# Nanobody variants against a bacterial HTH hxlR-type domain-containing protein

Target, HTH hxlR-type domain-containing protein (possibly a single domain): MRWEELSEQPCSLARVLAILGDRWTLLVLRDCFLGVRRFDDFERSLGVTRHVLADRLKRLVEAEILAKVPYQERPLREEYRLTEKGMELYPAILSLVNWGDRHLAGVEGPPLEHVHKHCGQHMHGVLVCSECGEPLHARDVTVREGLFWKGRLLRRG

Starting nanobody (both chains numbered sequentially, without an antibody scheme): QVQLQESGGGLVQPGGSLRLSCAASGRDYSVLEMGWFRQAPGKGREFVASIIVILGITDYTDSVKGRFTISRDNAKNTMYLQMNNLKPEDTATYYCARNDSLYGSIRDEANNHWGQGTQVTVSS

The predicted pose of the binder on its target:
């Protein structure tokens, strides 16, 4: 499969990459989860050019992952806030961070410790089955055709 | 469960300096933003300064820029407000606040946890 055909595939990951498939976009999203909301703060935090940053923020707003919200009226000043749709990406970001903490941290250990508010413990994310709650690993999951392909298979006849 | 205790207020002459401290005690498991607000007699509470805890990014209301500095000692879980070149209009009760919500900011106040306040009086 050629690269230019990937975004046309009926593939949810490819569709996600059309929005998030850029290191600056993922780092902007990470900063949102650390409380960064303002253009100049993203720029200082990431060291990215203003052109690149503006483009990535625009894409996140168009995808409804972020929304522009006024925080001061005189003069009018706006900031970028996570939407509920954007909040749903946190488990994916956490999983990447957890993997990086385990495999890429140096002798000084992970940069941040994550704490679960309810139990108060240092923690990492565990992906579980939506139906039985058991932890999931790659060997525990198989796939089958979804509704998209059923119509196409019937037309082979 | 988090208790915020301000200290360092007092009476000071115009042009003087004070350093406010805000110590957090109890189970402070997560905080995204901390800050200072103030309330003068007969007025509403107003934003003074804030800090995004992990990144150290600061924000200030316009009237205190260049005179006030917010900082945090993460090892001691203590936030500071260094107030220089104080003016009579800075007279107020100063409140420490913290916020752990991604839905809003500390300026929105809706999800803030507050200290009891410390009085700062600037008069000749």
């Amino acid at each position: 499969m050629r690269w230019e055909e990937l975004s046309e595939q009926p593939c949810s990951l490819a569709r996600v990459l059309a929005i998030l498939g850029d290191r600056w976009t993922l780092l902007v999203l990470r900063d949102c989860f650390l409380g960064v909301r303002r253009f100049d703060d993203f720029e200082r935090s990431l060291g990215v050019t203003r052109h690149v940053l503006a483009d990535r923020l625009k894409r996140l707003v168009e995808a409804e992952i972020l929304a522009k919200v006024p925080y001061q009226e005189r003069p009018l000043r706006e900031e970028y806030r996570l939407t509920e749709k954007g909040m749903e990406l946190y488990p994916a970001i956490l999983s990447l961070v957890n993997w990086g903490d385990r495999h890429l941290a140096g002798v000084e250990g992970p940069p941040l410790e994550h704490v679960h508010k309810h139990c108060g413990q240092h923690m990492h994310g565990v992906l579980v089955c939506s139906e039985c709650g058991e932890p999931l690993h790659a060997r525990d999951v198989t796939v089958r055709e979804g509704l998209f392909w059923k119509g196409r298979l019937l037309r082979r006849g | 469960q988090v208790q915020l205790q301000e200290s360092g207020g007092g009476l000071v002459q115009p042009g003087g300096s004070l350093r406010l401290s805000c110590a957090a005690s109890g189970r402070d498991y997560s905080v995204l933003e901390m800050g200072w607000f103030r309330q003068a007699p007969g007025k509403g509470r107003e934003f003074v300064a804030s800090i995004i805890v992990i990144l150290g990014i600061t924000d200030y209301t316009d009237s205190v820029k260049g005179r006030f500095t917010i900082s945090r000692d993460n090892a001691k879980n203590t936030m500071y407000l260094q107030m220089n070149n104080l003016k009579p209009e800075d007279t107020a009760t100063y409140y420490c606040a913290r916020n752990d919500s991604l839905y809003g900011s500390i300026r929105d106040e809706a999800n803030n946890h507050w200290g009891q306040g410390t009085q700062v009086t600037v008069s000749s």

All structures and binding outcomes here are in silico predictions, not measurements.

## 1. Variant p.Tyr29Asn

The CDR1 swap p.Tyr29Asn performed on a par with the starting template in silico. The tyrosine had rested against the target's Val115, whereas the smaller, polar asparagine found no lasting partner. That hydrophobic contact apparently contributed little, and the template was unchanged.

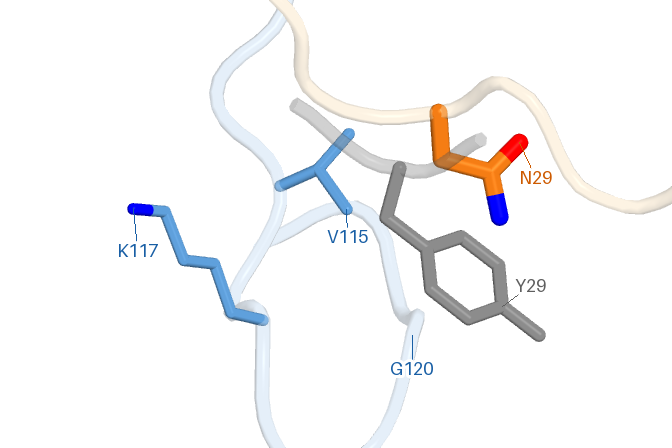
The p.Tyr29Asn site with target Val115, Lys117 and Gly120, the old side chain in gray, the new one in orange and target residues in blue. The close-ups each come from a single predicted structure, whose polar contacts are dashed; the description keeps to bonds found in a majority of the models.

## 2. Variant p.Asp108Asn

With p.Asp108Asn in CDR3, the nanobody underperformed the template in silico. The aspartate had formed a salt bridge with the target's Arg81, and the variant could not be placed reliably on the target. Asparagine is nearly the same shape but neutral, so the negative charge was probably what mattered. Asp108 stayed.

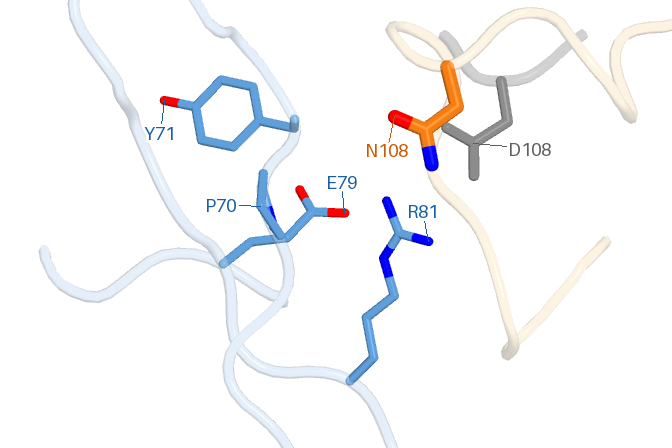
Close-up of p.Asp108Asn with target Pro70, Tyr71, Glu79 and Arg81.

## 3. Variant p.Asp100Trp

Introducing p.Asp100Trp into CDR3 made no real difference in silico, and the swap was not kept. The aspartate had met the target's Lys117 through packing, a salt bridge and a backbone hydrogen bond. Tryptophan preserved only the backbone bond, suggesting that this charge pair was more dispensable than the one at binder position 108.

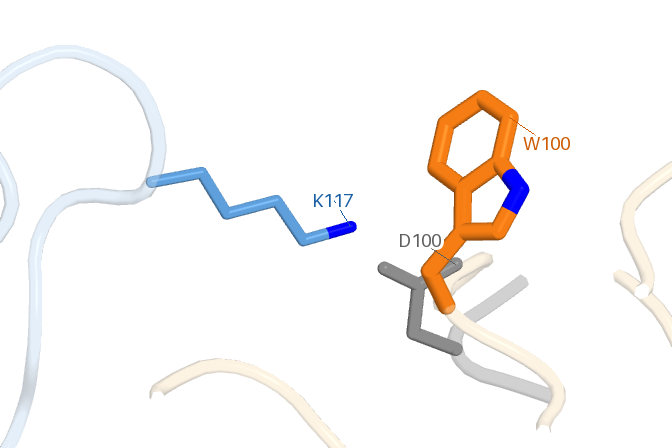
The swap p.Asp100Trp beside target Lys117.

## 4. Variant p.Ser101Leu

The CDR3 variant p.Ser101Leu ran level with the template in silico and was set aside. Serine had only grazed the target's Arg37, and leucine only grazed its Lys117. Binder Ile52 and Leu55 also lost their packing against target Val36 and Leu34, respectively. The added hydrophobic bulk seemed to find no pocket to fill.

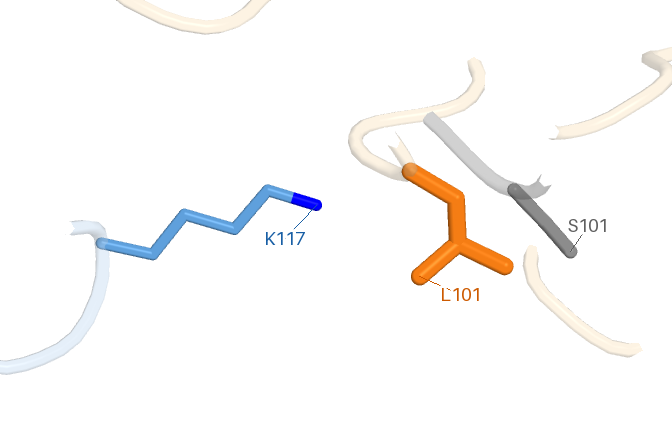
View of p.Ser101Leu with target Lys117.

## 5. Variant p.Tyr29Phe

Back in CDR1, p.Tyr29Phe matched the template in silico. Phenylalanine retained the aromatic ring without the hydroxyl, yet did not maintain tyrosine's contact with the target's Val115. With both asparagine and phenylalanine tolerated, this position looked peripheral. Tyr29 remained.

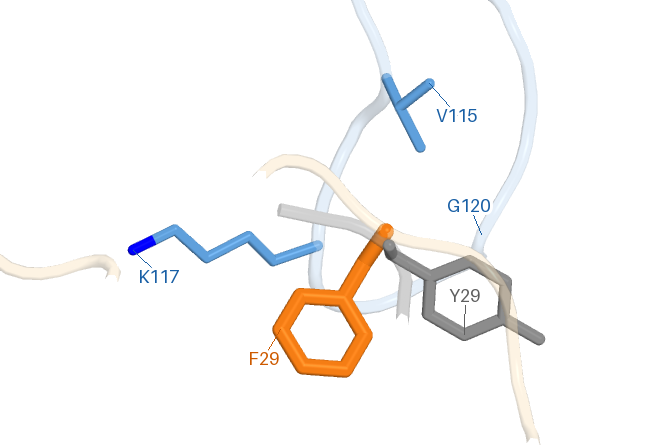
The p.Tyr29Phe site with target Val115, Lys117 and Gly120.

## 6. Variant p.Ser105Trp

The swap p.Ser105Trp in CDR3 underperformed in silico and was dropped. Serine had lain against the target's Arg37, but with tryptophan no dependable binding arrangement emerged. A bulky indole may not fit where the loop runs this close to the target.

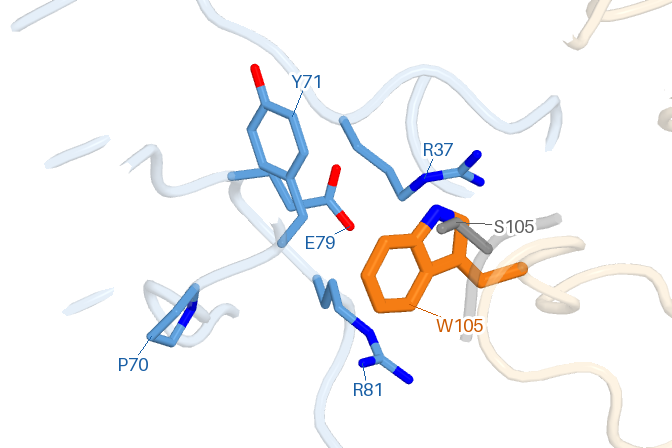
Close-up of p.Ser105Trp with target Arg37, Pro70, Tyr71, Glu79 and Arg81.

## 7. Variant p.Asp59Tyr

In CDR2, p.Asp59Tyr underperformed the template in silico. The swap removed a salt bridge to the target's Arg38 and left the nanobody's placement uncertain. Tyrosine can stack against arginine but cannot balance its charge, so the lost carboxylate, the added bulk or both could have been responsible. Asp59 was retained.

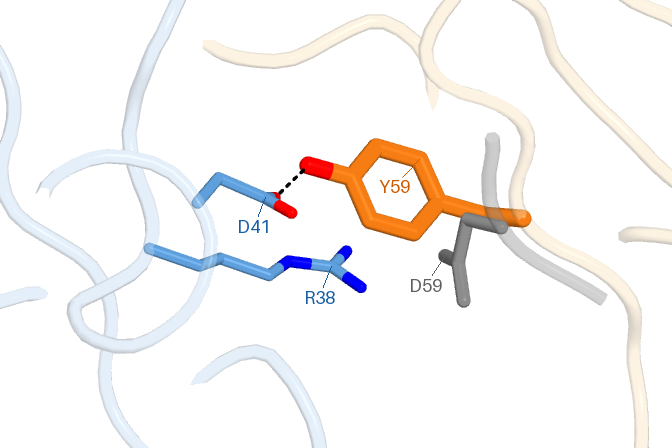
The swap p.Asp59Tyr with target Arg38 and Asp41.

## 8. Variant p.Ile57Tyr

The CDR2 swap p.Ile57Tyr outperformed the template in silico. Isoleucine had packed only against the target's Asp41. Tyrosine extended along the same helix to Arg44 and Ser45, and hydrogen-bonded to the backbone of Ser45. Elsewhere, binder Asp59 gained packing against target Arg38, while binder Leu55 lost it against target Leu34.

A broad ring tipped with a hydroxyl plausibly suited this polar helix, covering more surface while supplying a hydrogen bond that isoleucine's side chain cannot make. This variant became the template.

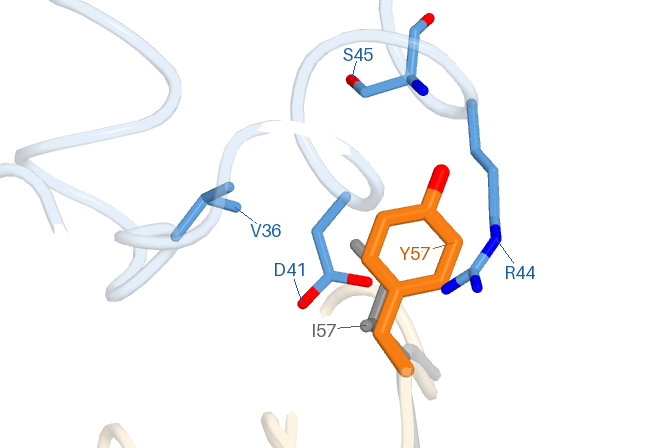
View of p.Ile57Tyr with target Val36, Asp41, Arg44 and Ser45.

## 9. Variant p.Tyr103Phe

Adding p.Tyr103Phe in CDR3 left performance essentially unchanged in silico. Phenylalanine still lay against the target's Glu84 and Met87, but lacked tyrosine's hydrogen bond to Glu84. Binder Asp59 also stopped packing against target Arg38. The hydroxyl appeared to offer little net benefit, and the template stood.

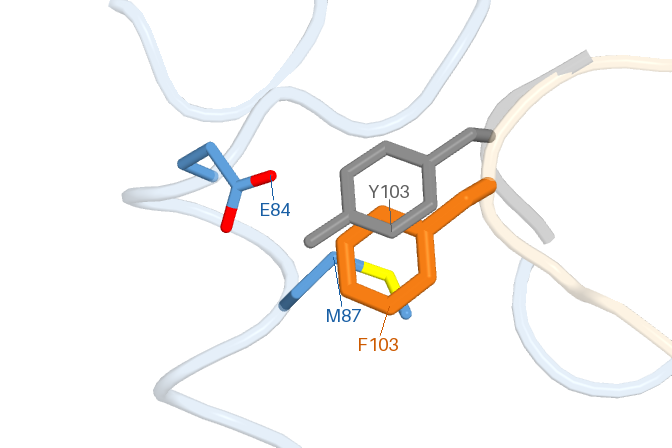
The p.Tyr103Phe site with target Glu84 and Met87.

## 10. Variant p.Leu32Trp

A nanobody carrying p.Leu32Trp in CDR1 underperformed in silico and was discarded. Tryptophan touched the target's Leu34 just as leucine had, but binder Ile52, Ile54 and Asp59 lost their packing against target Val36, Leu112 and Arg38, respectively. The larger side chain may have nudged CDR2 away without gaining a new partner of its own.

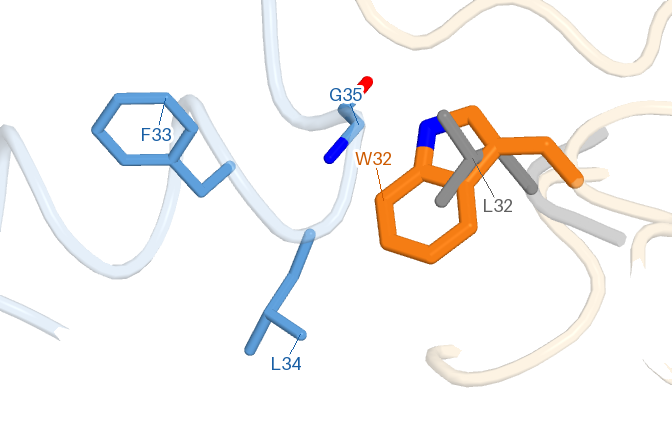
Close-up of p.Leu32Trp with target Phe33, Leu34 and Gly35.

## 11. Variant p.Tyr103Ser

The CDR3 variant p.Tyr103Ser outperformed the template in silico and replaced it, carrying Tyr57 forward. Serine kept contact with the target's Met87 but gave up tyrosine's packing and hydrogen bond with Glu84. Binder Leu102 gained a backbone hydrogen bond to target Arg37, and binder Leu32 now touched target Gly35. Against this, binder Glu33 lost its salt bridge to target Arg37, and binder Ile54 and Leu55 came away from target Leu112 and Val36.

These mixed changes did not by themselves explain the gain. Since phenylalanine had been neutral, removing the ring may have let the loop settle more favorably.

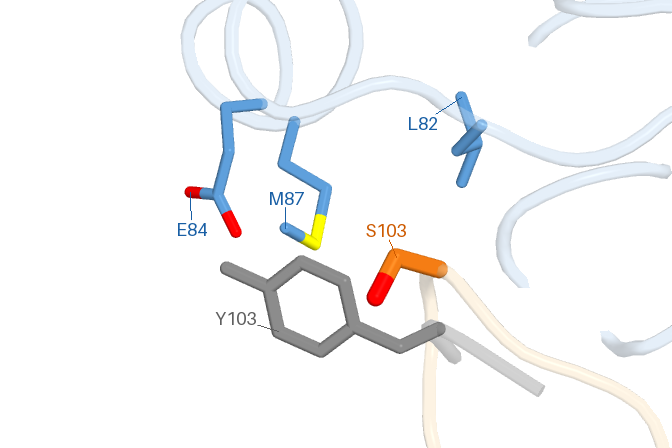
The swap p.Tyr103Ser with target Leu82, Glu84 and Met87.

## 12. Variant p.Arg107Asp

The charge reversal p.Arg107Asp in CDR3 underperformed by a wide margin in silico. Arginine had packed against the target's Tyr71 while sitting near the similarly charged Arg38. Aspartate might have relieved that repulsion, but no credible complex was obtained. It was probably too short to replace the packing, and its charge may have been unwelcome near target Glu79. Arg107 stayed.

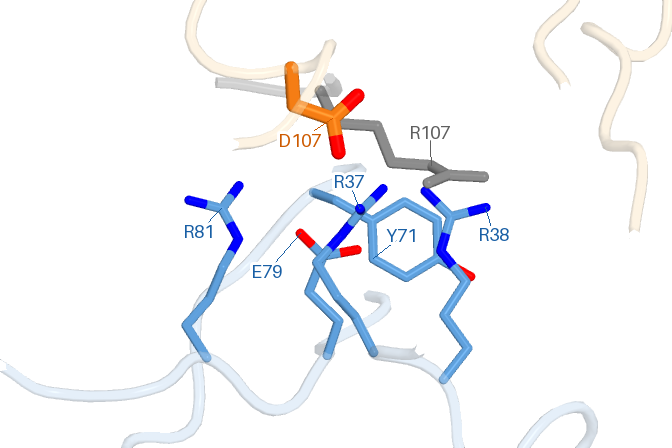
View of p.Arg107Asp with target Arg37, Arg38, Tyr71, Glu79 and Arg81.

## 13. Variant p.Leu102Phe

With p.Leu102Phe in CDR3, the design outperformed the template in silico. Phenylalanine kept leucine's packing against the target's Phe33 and Met87, along with the backbone hydrogen bond to Arg37, and also reached Tyr90. Binder Ile54 regained target Leu112, and binder Asp100 recovered its backbone hydrogen bond to target Lys117.

The ring likely filled this hydrophobic, partly aromatic patch more completely. Phe102 joined Tyr57 and Ser103 in the template.

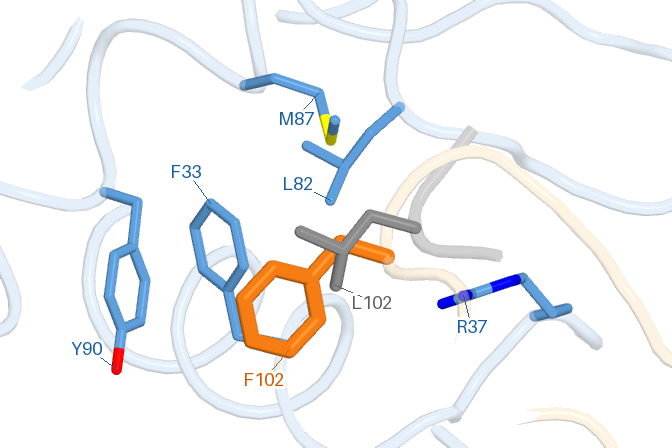
The p.Leu102Phe site with target Phe33, Arg37, Leu82, Met87 and Tyr90.

## 14. Variant p.Ser105Thr

The conservative CDR3 swap p.Ser105Thr underperformed in silico and was not adopted. In this template, serine hydrogen-bonded to the target's Glu79 and packed against Arg81. Threonine touched both but made no hydrogen bond. Binder Arg107 also lost a salt bridge to target Glu79, and binder Thr58 a backbone hydrogen bond to target Arg38. Even an extra methyl group seemed enough to disturb this polar network.

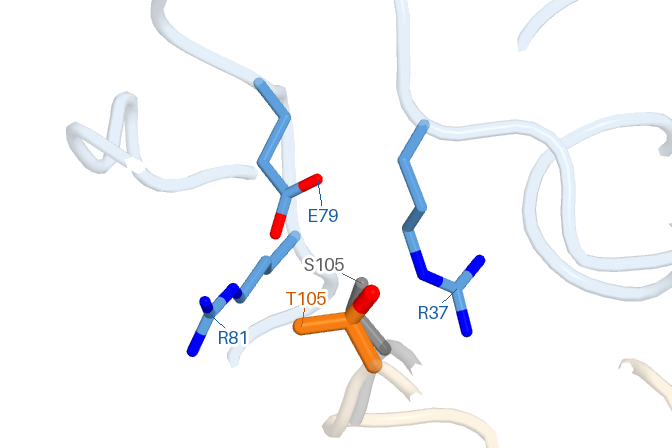
Close-up of p.Ser105Thr with target Arg37, Glu79 and Arg81.

## 15. Variant p.Ser105Gly

At the same position, p.Ser105Gly underperformed the template in silico. Glycine gave up serine's contacts with the target's Glu79 and Arg81 and merely brushed Arg37. Binder Glu33 regained its salt bridge to target Arg37, but backbone hydrogen bonds were lost from binder Ser101 and Phe102 to that arginine, and from binder Thr58 to target Arg38.

Losing the hydroxyl and adding flexibility may have loosened the loop. Taken with tryptophan and threonine, this suggested a need for a side chain both small and able to hydrogen-bond. Ser105 was kept.

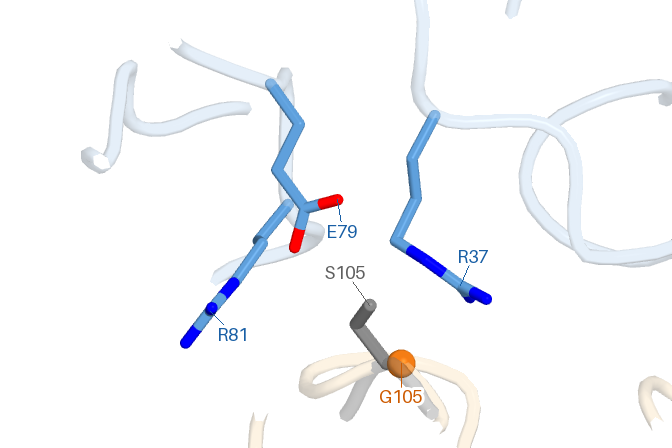
The swap p.Ser105Gly with target Arg37, Glu79 and Arg81.

## 16. Variant p.Tyr57Lys

In silico, the CDR2 swap p.Tyr57Lys underperformed the template severely. Tyrosine had covered the target's Asp41, Arg44 and Ser45 and bonded to the Ser45 backbone, whereas the lysine variant had no well-defined position on the target. Although lysine could in principle pair with Asp41, it lacks the flat ring and may have been repelled by Arg44. Tyr57 remained.

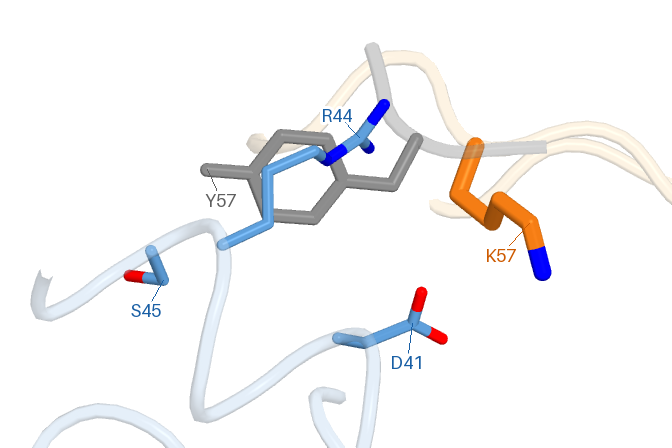
View of p.Tyr57Lys with target Asp41, Arg44 and Ser45.

## 17. Variant p.Ile106Ser

The CDR3 variant p.Ile106Ser underperformed in silico and was not carried forward. Isoleucine had made no consistent target contact, and serine only skimmed the target's Arg38. Binder Glu33 gained a salt bridge to that arginine, but binder Thr58 lost its backbone hydrogen bond to it and binder Asp59 its packing. The bridge from binder Arg107 to target Glu79 also disappeared. Isoleucine may have supported the interface indirectly by holding CDR3 in shape.

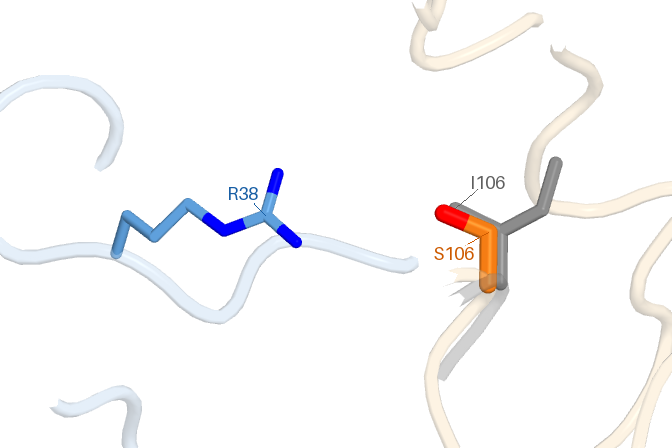
The p.Ile106Ser site with target Arg38.

## The final design

The best design was p.Ile57Tyr + p.Leu102Phe + p.Tyr103Ser. It outperformed the starting nanobody by a large margin in silico, although its predicted interface carried only moderate confidence.

Final sequence: QVQLQESGGGLVQPGGSLRLSCAASGRDYSVLEMGWFRQAPGKGREFVASIIVILGYTDYTDSVKGRFTISRDNAKNTMYLQMNNLKPEDTATYYCARNDSFSGSIRDEANNHWGQGTQVTVSS

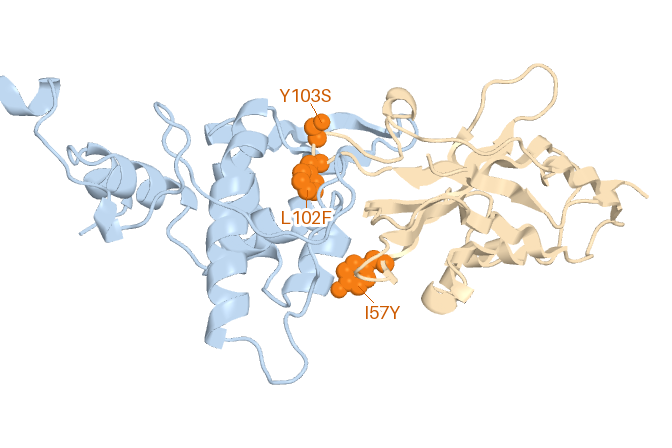
The whole final complex, with the target in pale blue, the binder in pale orange and the side chains that differ from the start as orange spheres.

## What the predictions favored for this target

The predictions favored aromatic side chains at two binder positions: tyrosine at 57, against the target's Asp41, Arg44 and Ser45, and phenylalanine at 102, against its Phe33, Met87 and Tyr90. Small serines were preferred at binder position 103, beside target Met87, and at 105, bonded to target Glu79.

The favored charges were binder Asp59 facing target Arg38, binder Asp108 facing target Arg81, and binder Arg107 reaching target Tyr71 and Glu79. Backbone hydrogen bonds to target Arg37 and Arg38 accompanied this arrangement. Binder Leu32 and Ile106 appeared worth keeping, while binder positions 29, 100 and 101 tolerated the swaps tried without benefiting.

The predictions argued against lysine at binder position 57 and aspartate at 107 most strongly. They also disfavored removing the acids at 59 and 108, placing tryptophan at 32, shrinking Ile106 to serine, and making Ser105 either larger or smaller.